# Fitting a minibinder to ThiS

The target is the thiamine biosynthesis protein ThiS from Actinomycetes: MTLTVNGKAMQVLPGTTLQQLMVSLSATGRGSAAAVDGVVAPRSRWESLELRAGQQVEILTATQGG

The starting binder has 86 residues: SPVDEDDVEEALEIMREFFPVNEREFRRVFREVVRDYGVNGRAIVEILRALRRRNPGNIRGFRRQFRLLIEFFLPDLADEILRVVQ

Computed backbone of the complex, before any changes:
């Protein structure tokens, strides 16, 4: 299925969770956040948030220590 | 991370729709987040656009999502960021 991630199309397996997506993008560090269709998803929900085709995921990451 | 001033201004334009913003302080904090914390400035603009798209004209909805974003993303800067948009 196809998602939009940070404005770019990305293919993932049906049933992919937000946690699995964040792992695949190496975006699970302390300075990472995500929103799905404009709703901020707390880290505690990432494992249970099953993504759907056509959703828009926006991801922010910070690099500590410059 | 170099700061793109177009990203600064677009982020400010979105934020002004939903908060009374101290514009000088907003620009300073935005540049700090990008420059010192290595955050992609374009990604900030895109997540703000997504929040706006979900909350068209809905000031309370946008503010709630923005506060959640800041608390989860950069908790060490949350108080400073929230003062800029008060």
């Amino acid at each position: 299925m196809t998602l939009t991630v940070n404005g770019k199309a990305m293919q993932v397996l049906p049933g992919t969770t937000l946690q699995q997506l964040m792992v695949s993008l190496s975006a699970t560090g302390r300075g990472s956040a995500a929103a799905v269709d404009g709703v901020v998803a707390p880290r505690s929900r990432w494992e249970s948030l099953e993504l759907r085709a056509g959703q828009q995921v926006e991801i922010l990451t910070a690099t500590q220590g410059g | 991370s170099p700061v793109d001033e177009d990203d600064v201004e677009e982020a400010l334009e979105i934020m002004r729709e939903f908060f009374p913003v101290n514009e000088r302080e907003f620009r300073r904090v935005f540049r700090e987040v990008v420059r010192d914390y290595g955050v992609n400035g374009r990604a900030i603009v895109e997540i703000l656009r997504a929040l706006r798209r979900r909350n068209p004209g809905n000031i309370r909805g946008f503010r709630r999502q923005f506060r959640l974003l800041i608390e989860f993303f950069l908790p060490d800067l949350a108080d400073e960021i929230l003062r800029v948009v008060q």

The site centers on the target's strand residues A33, A35 and L60, a nonpolar patch bordered by E58 and by loop residues D37 to V40 and A62 to T63. Below, target residues are always labeled as such, and all others are the binder's.

All structures and effects on binding are computed, not measured. Each round mutates the current lead, and its mutations are carried forward only if the variant outranks that lead.

## Round 1: I44A+F73L

I44 grazes target L60, while F73 spreads over target G31 to A33 and L60 to A62. Does I44A+F73L give the target a stronger partner?

Yes, a stronger one is predicted, and it becomes the current lead. L73 keeps target L60 to A62 and adds a backbone hydrogen bond to target Q64, while P75 reaches target R30. Leucine may fit more compactly, though either mutation could be responsible.

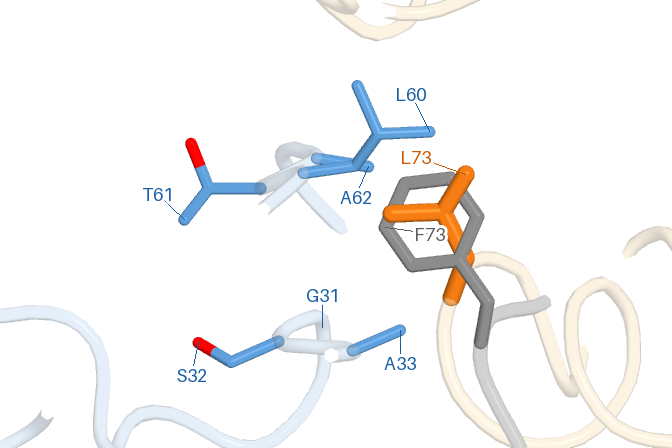
F73L beside target G31 to A33 and L60 to A62, with the old side chain gray, the new one orange and the target blue. Here and below, any dashes link polar atoms that lie close in one sampled model; the text follows the consensus of the predictions, so the two can differ.

## Round 2: Q65I+F72N

Q65 touches target V39 and hydrogen-bonds to the backbone of target V40; F72 covers target V40 and P42. Which way does binding move?

Sharply downward in the prediction, with no reliable pose. Losing the hydrogen-bonding amide, the aromatic cover or both may release this loop.

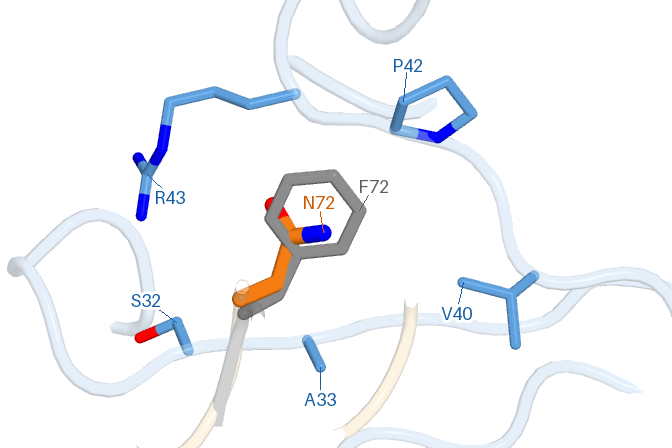
F72N near target V40, P42 and R43.

## Round 3: P75M+D76L

P75 rests on target R30 and Q64, and D76 forms a salt bridge with that arginine. Does this variant bind more poorly or more strongly?

Far more poorly, as modelled, and its placement is uncertain. Leucine cannot pair with a charge, and removing proline may also loosen helix 5.

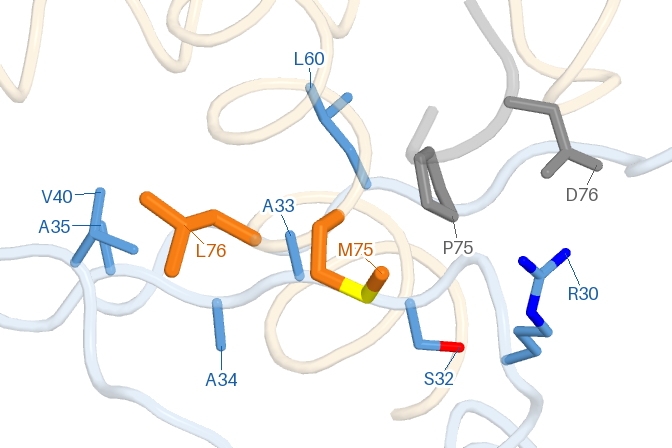
P75M+D76L laid onto the lead's pose, near target R30, S32 and A33.

## Round 4: Y37N

Y37, in helix 2, shares a backbone-to-backbone hydrogen bond with target T63. Does Y37N reduce affinity?

Yes, predicted affinity drops steeply, and no clear pose emerges. Asparagine could make the same backbone bond, so that contact does not explain the loss.

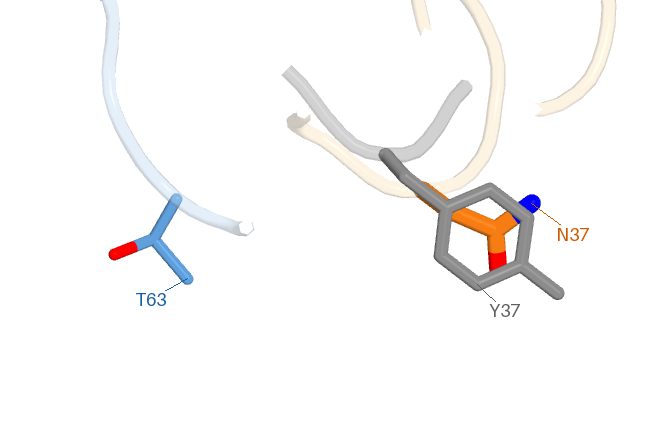
Y37N beside target T63.

## Round 5: R54M+L73K

R54 hydrogen-bonds to the backbone of target D37 and lies along target G38 and V39; L73 covers target L60 to A62. Is the binder improved?

It appears not: computed binding is far worse, with no dependable pose. Methionine forfeits the hydrogen bond and lysine brings charge to a nonpolar patch, and either could hurt.

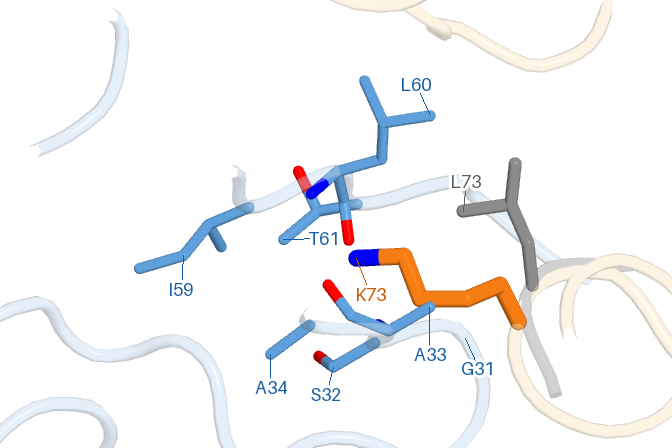
L73K laid onto the lead's pose, near target A33, L60 and T61.

## Round 6: R54D

From helix 3, R54 reaches the target's D37 to V39 loop. Does aspartate here make a stronger partner?

No, a much weaker one is predicted, without a settled pose. Its short acidic side chain cannot donate the hydrogen bond and may repel target D37.

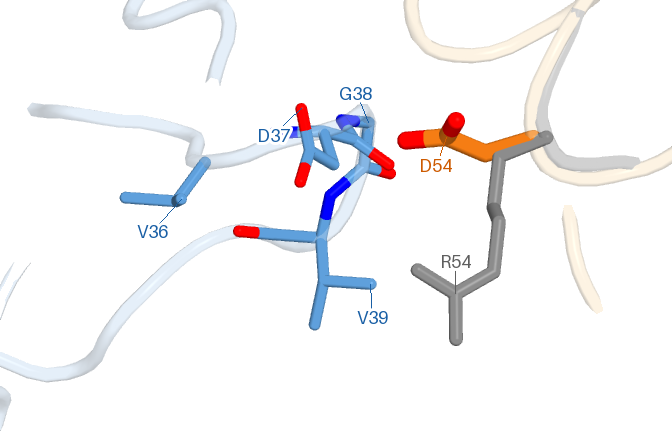
R54D laid onto the lead's pose, beside target V36 to V39.

## Round 7: R54L

R54 offers that loop both packing and a hydrogen bond. Where does binding go with leucine?

Far downward, as computed, and the pose is unresolved. Since an uncharged replacement also suffers, arginine's reach and polar tip probably matter.

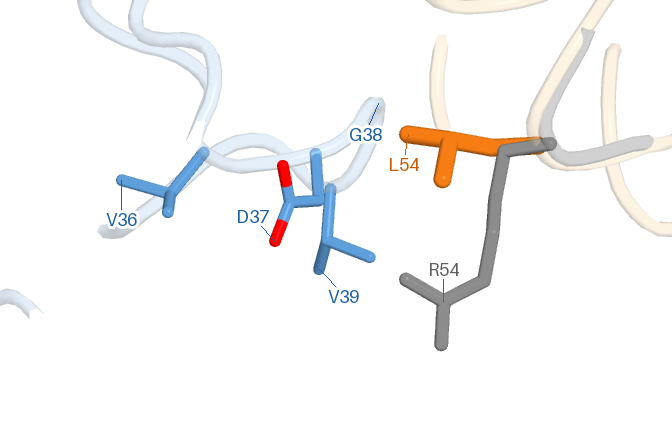
R54L laid onto the lead's pose, beside target V36 to V39.

## Round 8: V39N+A43I

V39 sits against target A62, and A43 skims target I59 and L60. Is binding poorer or stronger than the current lead's?

Much poorer in the model, with no trustworthy pose. Asparagine may spoil a nonpolar contact, or branched isoleucine may crowd the strand.

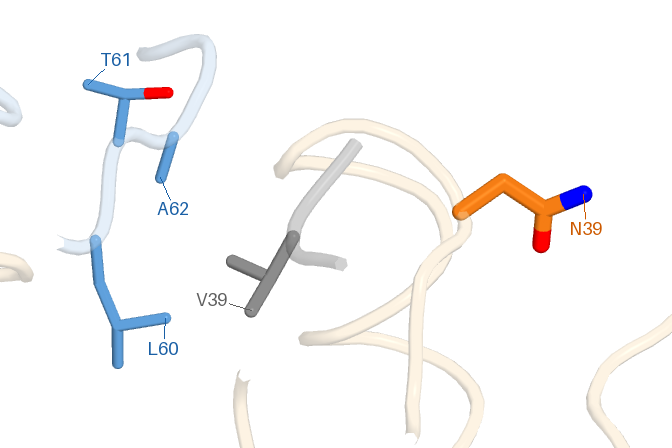
V39N laid onto the lead's pose, near target L60 to A62.

## Round 9: V39N+L74N

Loop residues V39 and L74 both lean on target A62. Do asparagines there reduce affinity?

Yes, expected affinity falls greatly. N39 has no steady contact, N74 only brushes target G31, and L73 leaves target T61 and A62. The backbone bond to target T63 passes from Y37 to D36. The methyl group of target A62 seems to need nonpolar neighbors.

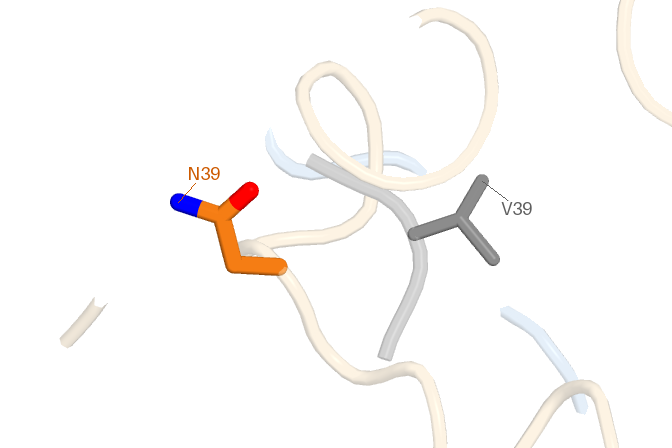
V39N with the old binder laid onto the new pose and no target residue close enough to draw.

## Round 10: L69K

L69, in helix 4, lightly touches target A33, V40 and L60. Does lysine improve the binder?

Apparently not: predicted binding worsens greatly, and no firm pose remains. These nonpolar surroundings probably make a buried charge costly.

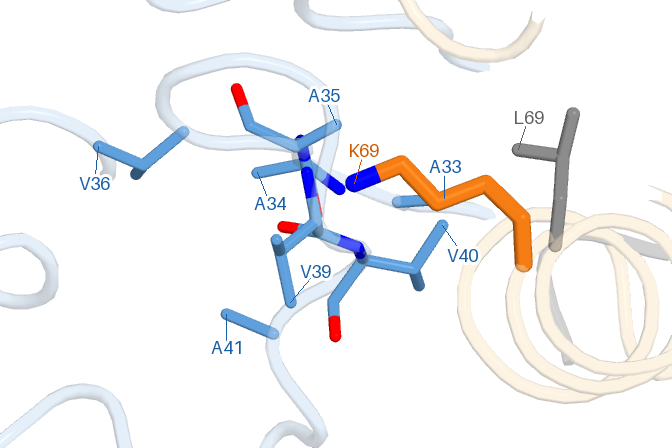
L69K laid onto the lead's pose, near target A33, A35 and V40.

## Round 11: R54Q+L73Q

R54 holds target D37 to V39, and L73 lies over target L60 to A62. Do glutamines give the target a stronger partner?

No, the modelled partner is far weaker, and the pose shifts. Q54 hydrogen-bonds to the backbone of target V40, and Q73 to that of target G31, S32 and R43. These bonds apparently cannot offset the packing lost at positions 47, 51, 65 and 73.

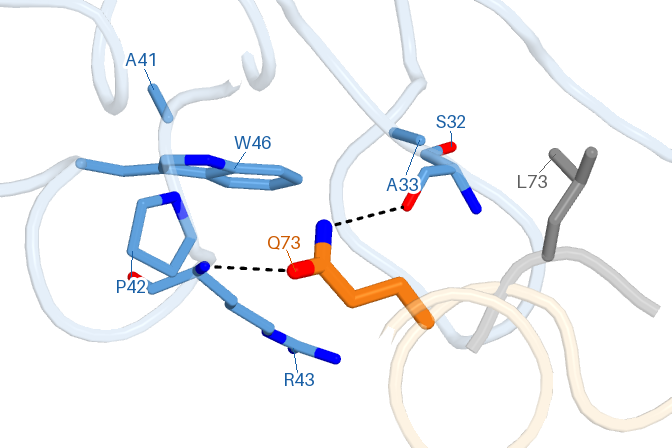
L73Q near target S32, A33 and R43, with the old binder laid onto the new pose.

## Round 12: Y37S+V39H

Y37 pairs its backbone with target T63, while V39 meets target A62. Which direction does binding take?

Steeply downward by prediction, leaving the pose in doubt. Serine removes an aromatic ring and histidine adds polar bulk, and either may unsettle this edge.

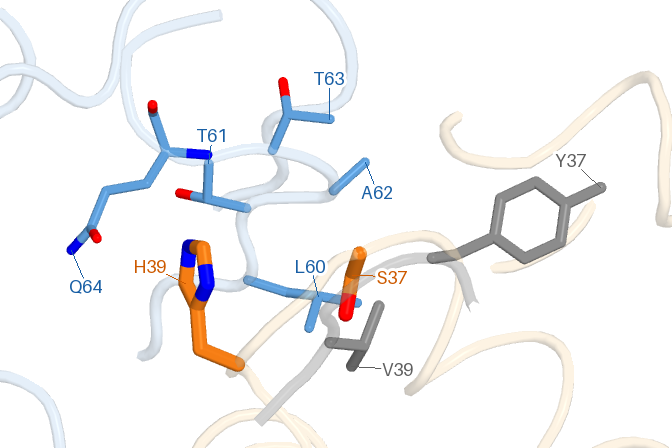
Y37S+V39H beside target L60 to Q64.

## Round 13: I47R+P75D

I47 nestles among target A35, E58 and L60; P75 touches target R30 and Q64. Does this variant bind less tightly or more?

Far less tightly, as computed, with no convincing pose. Both new charges have opposite charges nearby, but burying arginine or losing proline's rigidity may cost more than pairing repays.

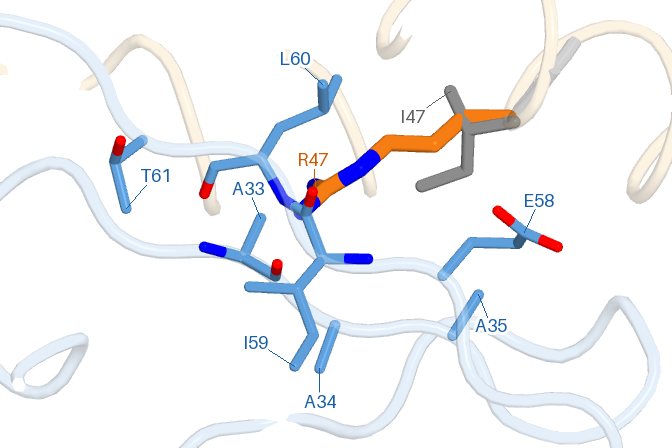
I47R laid onto the lead's pose, near target A35, E58 and L60.

## Round 14: L69D

L69 just reaches target A33, V40 and L60. Does aspartate lower affinity?

Yes, predicted affinity plunges, and the placement is unreliable. Charges of both signs fare badly here, suggesting that leucine supports the nonpolar interface or the binder's own core.

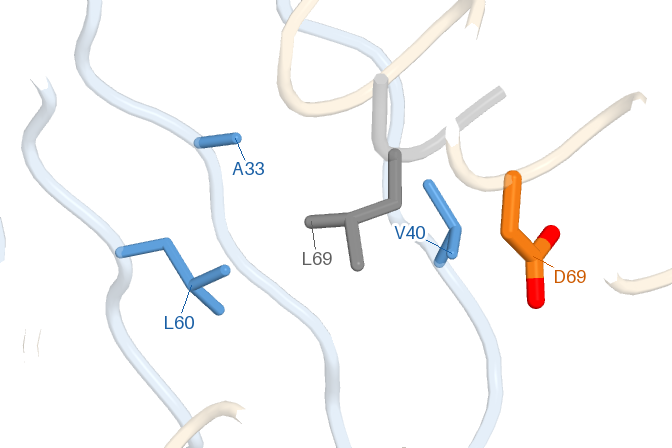
L69D near target A33, V40 and L60.

## Round 15: V39Y+Q65V

V39 contacts target A62; Q65 touches target V39 and bonds to the backbone of target V40. Is this pair an improvement?

It seems not: modelled binding is far worse, with no clear pose. Valine's side chain cannot make that hydrogen bond, and tyrosine may be too bulky.

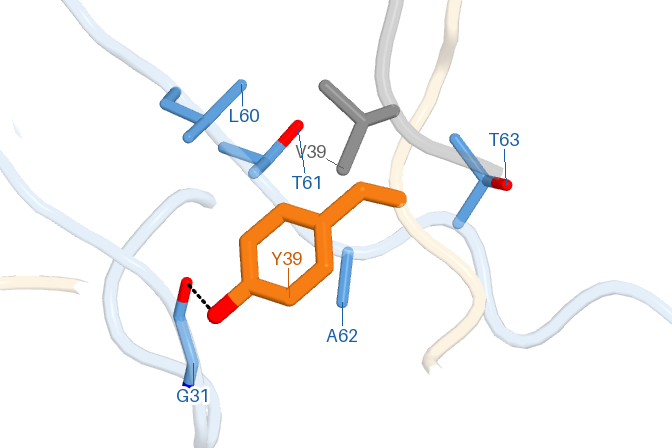
V39Y near target G31 and L60 to T63.

## Round 16: A43N

A43, in helix 3, makes only glancing contact with target I59 and L60. Does asparagine make a stronger partner?

Yes, by prediction, and this variant becomes the current lead. N43 rests against target N6, and A44 now settles on target L60. The longer, polar side chain probably suits this polar rim.

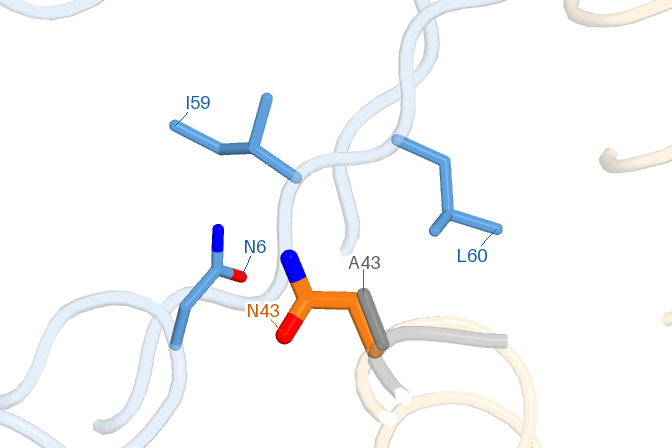
A43N near target N6, I59 and L60.

## Round 17: L51E

L51, in helix 3, lies against target G38. Which way does glutamate move binding?

Far downward in the model. E51 only grazes target G38 and V40, although L69 gains packing against target L60. Glycine leaves the backbone exposed, and leucine likely covers it better than a water-seeking carboxylate does.

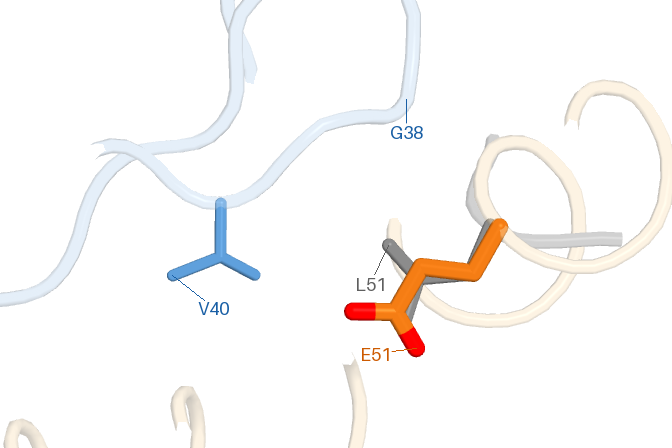
L51E beside target G38 and V40.

## Round 18: V39Y+R54H

In the current lead, V39 touches target A62, and R54 lies along target G38 and V39. Is the variant's binding poorer or stronger?

Poorer, as predicted. Y39 contacts target L60 to A62 and hydrogen-bonds to the backbone of target G31. H54 keeps the loop packing and bonds to the backbone of target D37. However, Y37 loses its bond to target T63 and A44 leaves target L60, so the new contacts may come at their neighbors' expense.

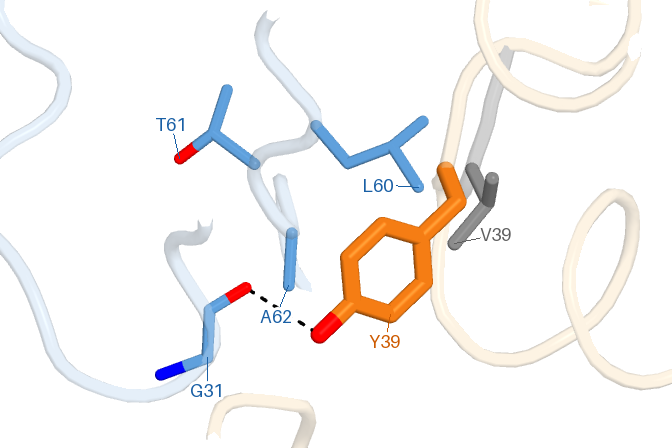
V39Y near target G31 and L60 to A62.

## Round 19: E46R+I47M

E46 scarcely reaches target E58, while I47 sits among target A35, E58 and L60. Does this pair reduce affinity?

No, predicted affinity increases, making this the current lead. R46 lies against target N6 and G7, and M47 keeps isoleucine's partners, though F72 loses target V40. Removing a negative charge near target E58 may help, as may the wider rim contact or methionine's flexibility; the pair does not separate these effects.

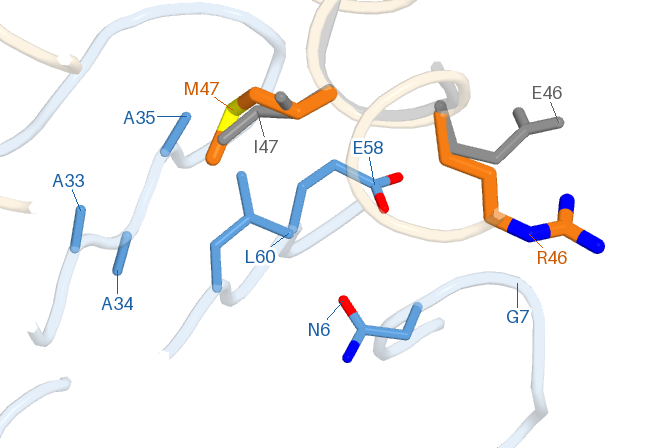
E46R+I47M near target N6, G7, A35, E58 and L60.

## What ThiS wants from a binder

The best design carries A43N+I44A+E46R+I47M+F73L and is predicted to bind far better than the start: SPVDEDDVEEALEIMREFFPVNEREFRRVFREVVRDYGVNGRNAVRMLRALRRRNPGNIRGFRRQFRLLIEFLLPDLADEILRVVQ

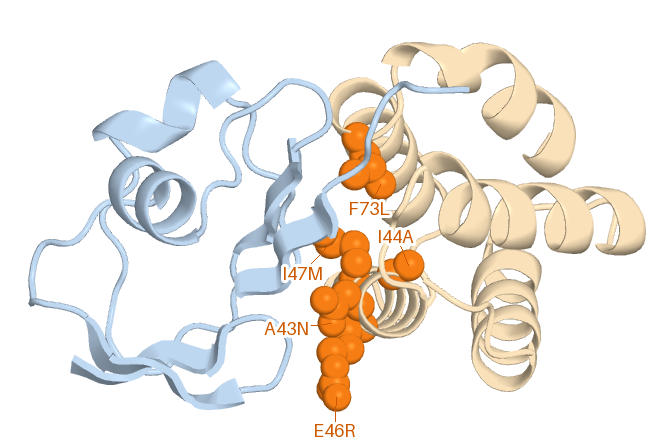
The final complex, with the target pale blue, the binder pale orange and side chains that differ from the start as orange spheres.

The predictions favor a nonpolar center: A44, M47 and L73 around target L60, V39 and L74 on target A62, L51 over target G38, and L69 in support. L68 and aromatic F72 cover target V40 and P42.

Around that center, they favor long hydrogen-bond donors, R54 and Q65, facing the backbone of target D37 and V40. N43 and R46 extend the rim toward target N6, Y37 lies along target T63 and Q64, and P75 and acidic D76 meet target R30.

They disfavor charge at 69, glutamate at 51, aspartate or leucine at 54, and asparagine at 37. Polar or bulky residues at 39 and polar ones at 72 to 74 also look unfavorable, though that evidence comes only from paired mutations. Extra hydrogen bonds are not expected to help when they displace existing packing.